Nanobody Mutants Against Threonylcarbamoyl-AMP Synthase

The target is a bacterial threonylcarbamoyl-AMP synthase, an enzyme that makes an intermediate used in tRNA modification. The site addressed by the nanobody consists mainly of two helical stretches and their adjoining loops, with a small contribution from a strand.

Target sequence: MSKAVVFQLDSDRPNLKRLQRVVDELNNGSVIVYPTDTLYGFGCDIAAHKAVDRIVSIKGFSEKHFMSFVCADLGQAAQYVNLDNHAFSILRRILPGPYTIILEANRAVPKVLLNKRKTIGIRIPDSPVARTLVETLGRPILSSSVSTPDGRNLVDPEEIYKLFGAQVDMILDQGIIAGESSTVLAYENQEWTVIREGKGPIDFL

Starting nanobody sequence: QLQLVESGGGLVQAGGSMRLSCAASRNIDKTLMGWHRQAPGKQRELVAKIYKEYITYADSVKGRFTISRDNTKNTVYLQMNSLKVEDTAVYYCAALELKDFEDYWGQGTQVTVSS

This is the structural model for those sequences.
């Protein structure tokens, strides 16, 4: 029986040398739990096909099964999604931040991850831990929020370990977090749609 | 549009066995499949799910029920052994298409376990 390694984070401004262990796990196809500016997330390297399948299986029929690419910046995101000047001008003002942006995917996104609208969700979290992991990995992290099957967000790493410790390889413990979901915006046909109002304000639209 | 048709339900005595089948209208190789059940007056609950090699069971059925799939027949099975009266419910086959995150449900099949 294999249980997750708990990796204690003492600060939200991590030392790169300490986080290299986590990046090594991601490169080896591990599934992790890690903190963001909104929720704890399940995460894996987008290139790790078996890890992606593990996250799909963990999320199953749960009410919160959305997946997104966590990116370091808009330059990295642009490798996977189409950004016109209008989208870029708004996104550069609000990112990094507690937003999930649904955008048209380009050819770089694996077909197994495309929905039938050919869109994907992008996050650039205001989280030094999350951004350092993605920057060091050199690829986006495929991510999904940590919740119970009925959709309750889990904010306490001890509860997360209890429920998921046998299903993931590592848990990055940054303590109990506030647990507000991201604001979800969609950009299509040069128009913005608010899908869900969460932590990120939308009065700039 | 994915269609799911359950079969195999009926009346069985406690301690008995029963096998449910769920025929899918198209390929299910990359589809998350599962069985849920709903007893009268209770919420629908997951019984078992299967995605590729990953299988999960509800604690109440672990060791008694087995989920399996035959991708050449686009069919998912639920083998139910050592049945108890509390297993009485309508059993639903479910599928989640990952590319659009749409749920598909069968019509349900009644399983009645008598003492």
């Amino acid at each position: 029986m294999s249980k997750a390694v708990v990796f204690q984070l003492d600060s939200d401004r991590p030392n790169l040398k300490r986080l290299q262990r986590v990046v090594d796990e991601l490169n080896n196809g591990s599934v992790i739990v890690y903190p963001t500016d909104t929720l704890y997330g399940f995460g894996c390297d987008i290139a790790a096909h078996k890890a992606v399948d593990r996250i799909v299986s963990i999320k199953g029929f749960s009410e919160k099964h959305f997946m997104s690419f966590v990116c370091a910046d808009l330059g990295q995101a642009a490798q996977y999604v189409n950004l016109d000047n209008h989208a870029f001008s708004i996104l550069r003002r609000i990112l990094p931040g507690p937003y999930t942006i649904i955008l048209e995917a380009n050819r770089a996104v694996p077909k197994v991850l495309l929905n039938k609208r050919k869109t994907i969700g992008i996050r650039i979290p205001d989280s030094p831990v999350a951004r350092t992991l993605v920057e060091t990995l050199g690829r986006p992290i495929l991510s999904s929020s940590v919740s119970t099957p009925d959709g309750r967000n889990l904010v306490d790493p001890e509860e997360i370990y209890k429920l998921f410790g046998a299903q993931v390889d590592m848990i990055l413990d940054q303590g109990i977090i506030a647990g507000e979901s991201s604001t979800v915006l969609a950009y299509e046909n040069q128009e913005w749609t608010v899908i869900r109002e969460g932590k990120g304000p939308i009065d700039f639209l | 549009q994915l269609q799911l048709v359950e079969s195999g339900g009926g009346l069985v005595q406690a301690g008995g066995s029963m096998r449910l089948s769920c025929a899918a209208s198209r390929n299910i190789d990359k589809t998350l499949m599962g069985w849920h059940r709903q007893a009268p007056g209770k919420q629908r609950e997951l019984v078992a799910k299967i995605y590729k090699e990953y299988i999960t069971y509800a604690d109440s059925v672990k060791g008694r029920f087995t989920i399996s799939r035959d991708n050449t027949k686009n069919t998912v099975y639920l083998q139910m052994n050592s049945l108890k009266v509390e297993d009485t419910a309508v059993y639903y086959c479910a599928a989640l298409e990952l590319k659009d995150f749409e749920d598909y449900w069968g019509q349900g099949t009644q399983v009645t376990v008598s003492s």

Numbering runs sequentially along each chain, not by an antibody scheme. All structures and binding changes here are computational predictions, not measurements.

At the start, the nanobody's CDR2 lies against the target helix bearing Asp53, Arg54, Val56 and Ser57. Binder Leu32, His36, Lys49, Ala94 and Leu96 surround Phe61 in the following target loop, while CDR3 reaches target His65 and Lys116. Each mutant is made from, and compared with, the baseline, meaning the best design so far.

1. Leu98→Ala in CDR3 is computed to be unfavorable. The leucine rests against target Val56, and alanine's methyl group probably cannot cover the same nonpolar surface. The mutant has no reliable placement on the target, so its contacts are unknown. The starting design remains the baseline.

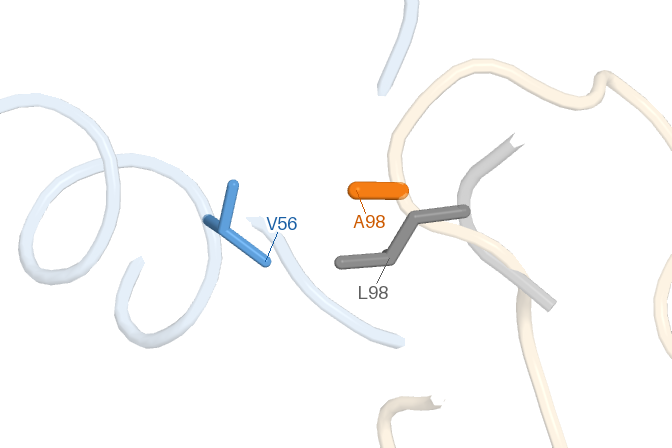
Leu98→Ala near target Val56, with the old side chain gray, the new one orange and target residues blue, as in all close-ups. Dashes in these pictures mark polar contacts in a single prediction; the discussion ignores those that don't recur across predictions.

2. Tyr51→Arg in CDR2 is computed to be strongly unfavorable. The tyrosine hydrogen-bonds to target Asp53 and lies across Asp53, Val56 and Ser57. Arginine could in principle pair with the aspartate, but no dependable complex emerges. A flexible, charged chain may be a poor substitute for a flat ring here, and the tyrosine stays.

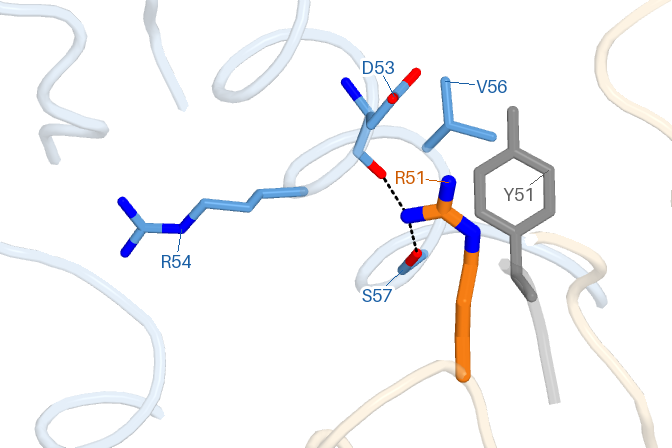
Tyr51→Arg beside target Asp53, Arg54, Val56 and Ser57.

3. For Lys99→Ser in CDR3, the computed effect is about neutral. Both residues make a backbone-to-backbone hydrogen bond with target Lys116, which needs no particular side chain. Binder Tyr54 gains a bond to the backbone of target Lys50 without evident benefit. The baseline is unchanged.

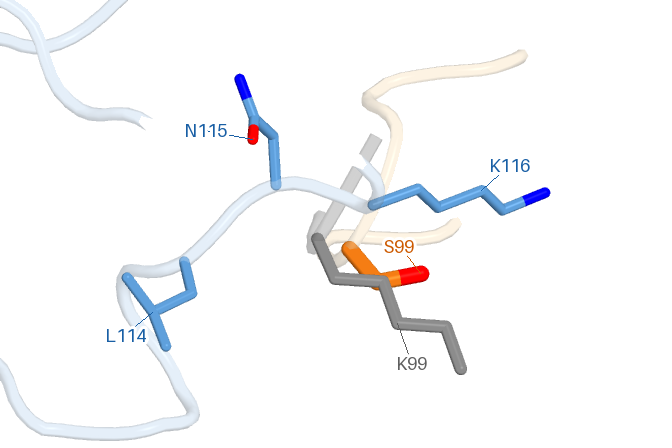
Lys99→Ser with target Leu114, Asn115 and Lys116.

4. Leu32→Val in CDR1 is computed to be favorable. Valine keeps leucine's contacts with target Gly60 and Phe61, and binder Lys49 gains a hydrogen bond to the Gly60 backbone. The shorter side chain may let this target loop settle more snugly. Val32 enters the baseline.

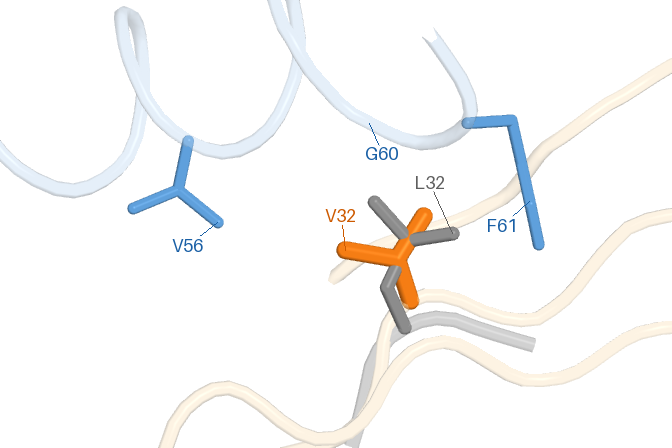
Leu32→Val near target Val56, Gly60 and Phe61.

5. The CDR2 mutation Tyr54→Leu is computed to be favorable and is kept. Leucine touches target Asp53, Arg54 and Ser57, just as tyrosine does, while binder Tyr51 loses its hydrogen bond to Asp53. A better fit against the helix is possible, but the contacts do not explain the gain.

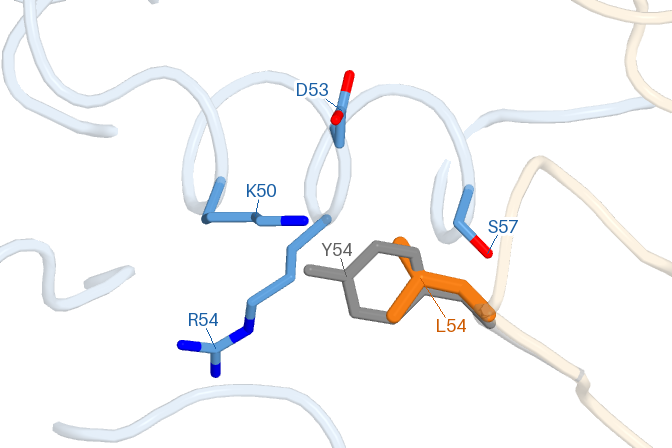
Tyr54→Leu beside target Lys50, Asp53, Arg54 and Ser57.

6. Together, Glu53→Val + Leu54→Asp + Lys99→Arg are computed to be strongly unfavorable. In the baseline's CDR2, Glu53 only grazes target Lys50 and Leu54 lies on the helix, while Lys99 in CDR3 bonds through its backbone to target Lys116. The mutant cannot be placed with confidence. Aspartate at binder position 54 might sacrifice packing and repel target Asp53, but its role is not isolated. None of the mutations is kept.

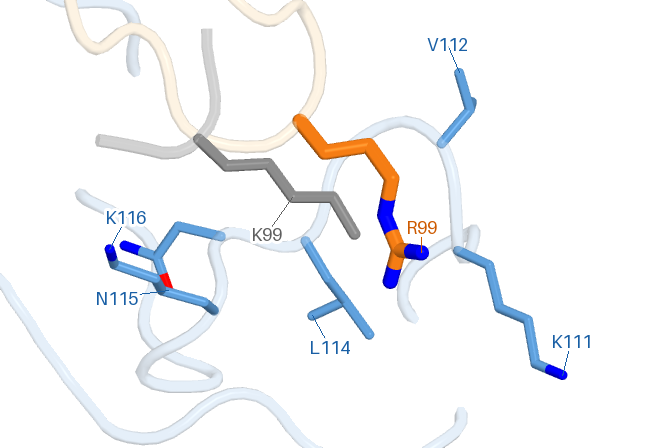
Lys99→Arg with target Lys111, Val112, Leu114, Asn115 and Lys116.

7. Val32→Ala + Gly34→Asp + Lys49→Arg, spanning CDR1 and CDR2, is computed to be highly unfavorable. All three original residues border target Phe61, Gly34 only marginally, and Lys49 hydrogen-bonds to the backbone of target Ser57, Ile58 and Gly60. No trustworthy arrangement is predicted for the mutant. Reduced packing, a carboxylate beside the phenyl ring and disturbed hydrogen bonds could each contribute. The baseline stands.

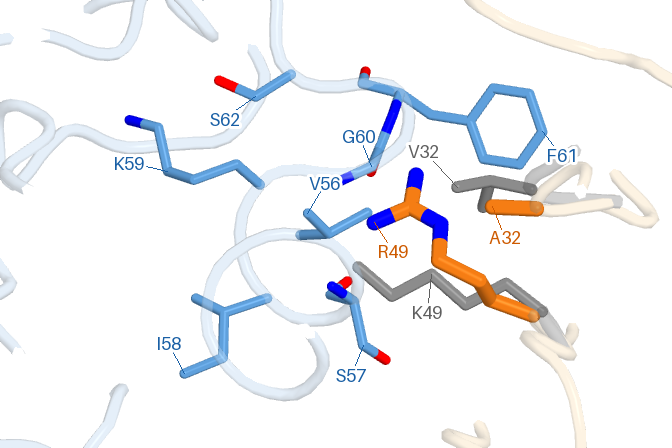
Lys49→Arg and Val32→Ala, with the mutant laid onto the earlier design's pose, beside target residues Val56 through Ser62.

8. With Lys30→Arg in CDR1, the computed change is favorable. Lysine has no consistent partner, whereas arginine hydrogen-bonds to the backbone of target Lys111 and Val112. Its broad guanidinium group can span neighboring carbonyl oxygens, which plausibly accounts for the gain. Arg30 is carried forward.

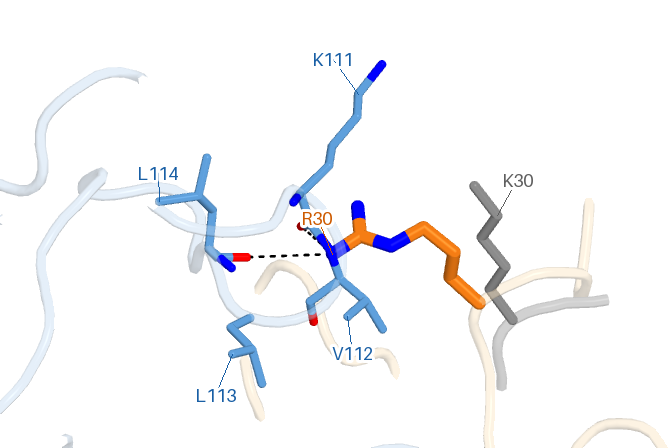
Lys30→Arg near target Lys111, Val112, Leu113 and Leu114.

9. In CDR3, Lys99→Phe + Asp100→Glu + Phe101→Thr is computed to be favorable. Position 99 leaves target Lys116 and sets its new ring against Met67, Leu113 and Asn115. Glu100 lacks the aspartate's salt bridge to Lys116, but contacts target Asn115 and Lys116, bonds to the Lys116 backbone and takes over Phe101's backbone bond to target His65, which Thr101 merely brushes. Binder Glu97 now forms a salt bridge with Lys116, binder Leu96 reaches His65, and binder Arg26 brings a like charge near Lys116. The new hydrophobic packing probably helps, though credit belongs to the set, and all three join the baseline.

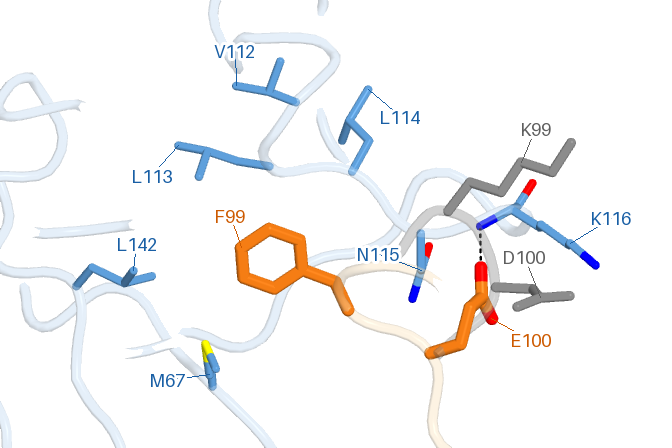
Lys99→Phe and Asp100→Glu, with the old binder laid onto the new pose, near target Met67, Leu113, Asn115, Lys116 and Leu142.

10. Leu98→Tyr makes little computed difference. Tyrosine keeps the contact with target Val56, reaches Val112 and hydrogen-bonds to its backbone, while the backbone of binder Thr101 bonds to target His65. The cost of removing water from polar groups may offset these additions. Leu98 stays.

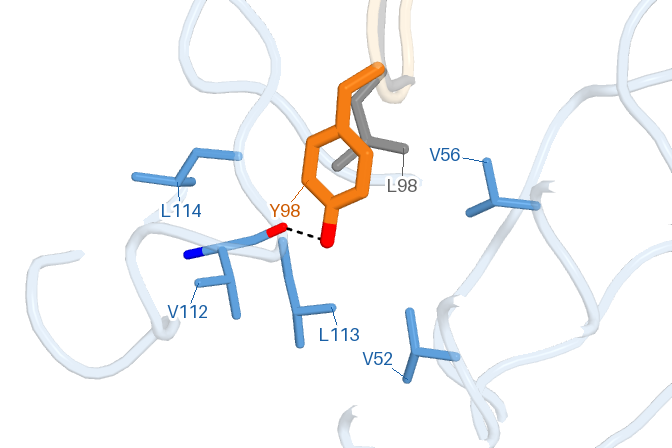
Leu98→Tyr among target Val52, Val56, Val112, Leu113 and Leu114.

11. The combination Tyr51→Leu + Lys52→Arg + Ala95→Thr is computed to be strongly unfavorable and is dropped. In CDR2, Leu51 still touches target Asp53 and Val56 but lacks the hydrogen bond to Asp53 that tyrosine makes in this baseline, and Arg52 preserves the salt bridge to Asp53. In CDR3, position 95 remains at the fringe of target Phe61, and the backbone bond to target His65 passes from Glu100 to Thr101. Losing the ring may matter, but these modest shifts do not clearly explain so large a penalty.

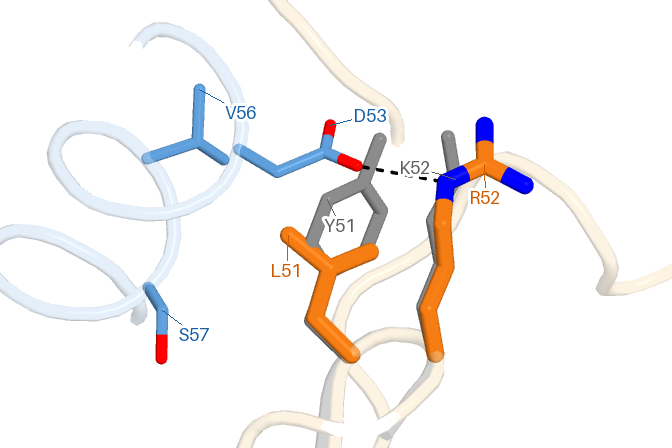
Tyr51→Leu and Lys52→Arg beside target Asp53, Val56 and Ser57.

12. Arg30→Pro is computed to be unfavorable. Here the arginine leans on target Val112 and bonds to the backbone of Lys111 and Leu114. Proline has no hydrogen-bond donor and makes no lasting contact, so CDR1 apparently loses an anchor. Arg30 is retained.

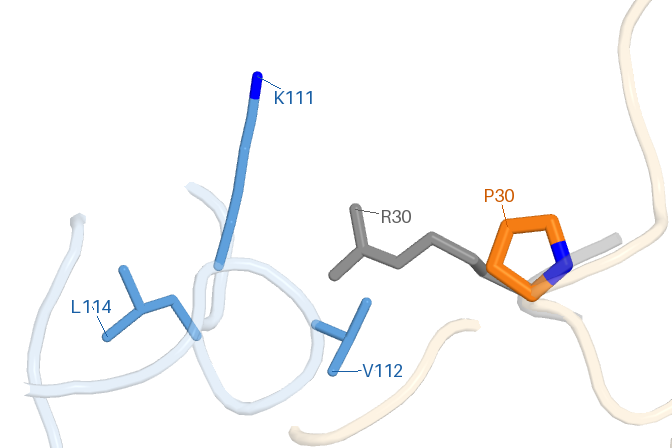
Arg30→Pro near target Lys111, Val112 and Leu114.

13. As a pair, Leu98→Ala + Asp103→Pro in CDR3 are computed to be favorable. Ala98 largely withdraws from target Val56, but binder Phe99 now covers it. Proline contacts target Phe61 as aspartate does, without the charge, and may stiffen the loop. Binder Thr101 gains a backbone bond to target His65, while binder Tyr51 loses its bond to target Asp53. The contrast with mutant 1 could reflect Phe99 standing in for the leucine, or proline outweighing a cost of alanine. Both mutations are kept.

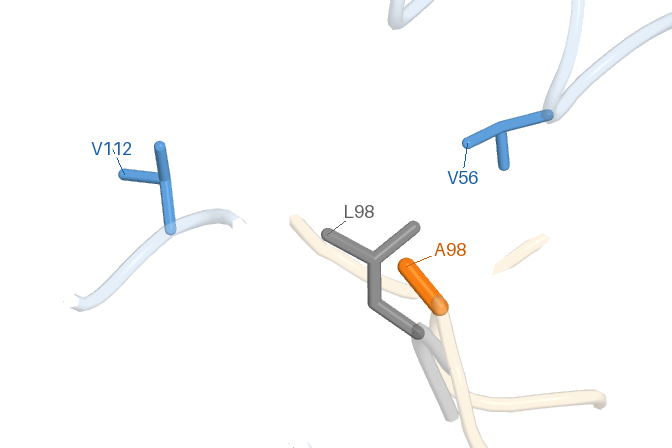
Leu98→Ala with target Val56 and Val112.

14. Arg26→Asn in CDR1 is computed to be roughly neutral. It removes a positive charge near target Lys116, and asparagine finds no steady partner. Any repulsion was presumably weak, perhaps screened by water. The baseline keeps Arg26.

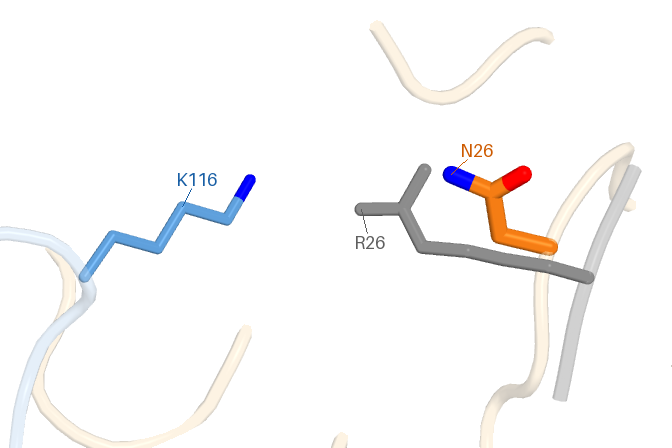
Arg26→Asn near target Lys116.

15. For Tyr51→Thr, the computed result is strongly unfavorable. Threonine contacts and hydrogen-bonds to target Ser57, abandoning the ring's place on Asp53 and Val56. Binder Lys52 and Leu54 lose contact with target Asp53, including the salt bridge, and binder Glu53 moves against that like-charged residue. Binder Val32 gains a contact with target Val56. The ring thus seems to hold CDR2 in position, and it stays.

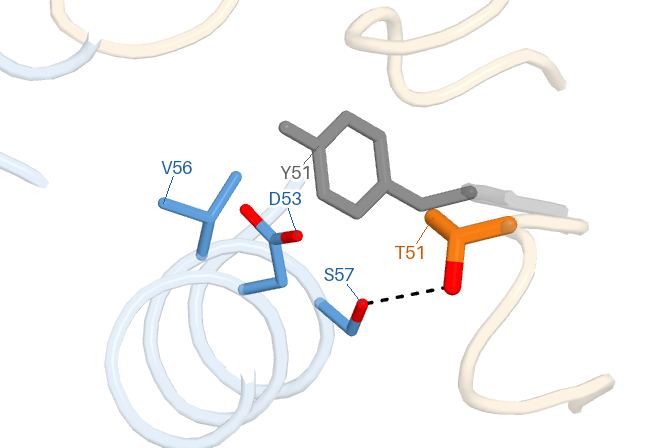
Tyr51→Thr beside target Asp53, Val56 and Ser57.

The best design of the series is mutant 13, which carries Lys30→Arg + Leu32→Val + Tyr54→Leu + Leu98→Ala + Lys99→Phe + Asp100→Glu + Phe101→Thr + Asp103→Pro. It is computed to be far more favorable than the start, and its interface is predicted with confidence.

Final sequence: QLQLVESGGGLVQAGGSMRLSCAASRNIDRTVMGWHRQAPGKQRELVAKIYKELITYADSVKGRFTISRDNTKNTVYLQMNSLKVEDTAVYYCAALEAFETEPYWGQGTQVTVSS

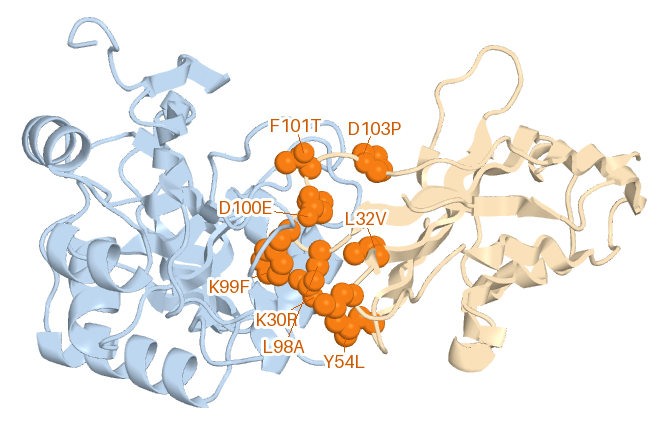
The whole final complex, with the target pale blue, the binder pale orange and side chains that differ from the start as orange spheres.

Against this target, the predictions favor a largely nonpolar enclosure for Phe61, built from binder Val32, His36, Ala94, Leu96 and Pro103, with Lys49 bonding to the nearby target backbone. Along the Asp53 helix, they favor tyrosine at binder position 51, apparently more for its ring than its hydrogen bond, and leucine over tyrosine at 54. Binder Lys52 supplies the positive partner for target Asp53.

Elsewhere, they favor arginine at binder position 30, donating hydrogen bonds to the backbone around target Val112. The preferred CDR3, supported only as a combination, places Phe99 among target Val52, Val56, Met67, Leu113 and Leu142, and sets Glu97 and Glu100 beside target Lys116.

The predictions argue against replacing binder Tyr51, putting proline at 30, or shortening Leu98 alone in the original CDR3. Acidic side chains beside target Asp53 or Phe61 also warrant caution, though that evidence is entangled with other changes. Adding contacts through Tyr98 or removing the charge of Arg26 brings no clear predicted benefit.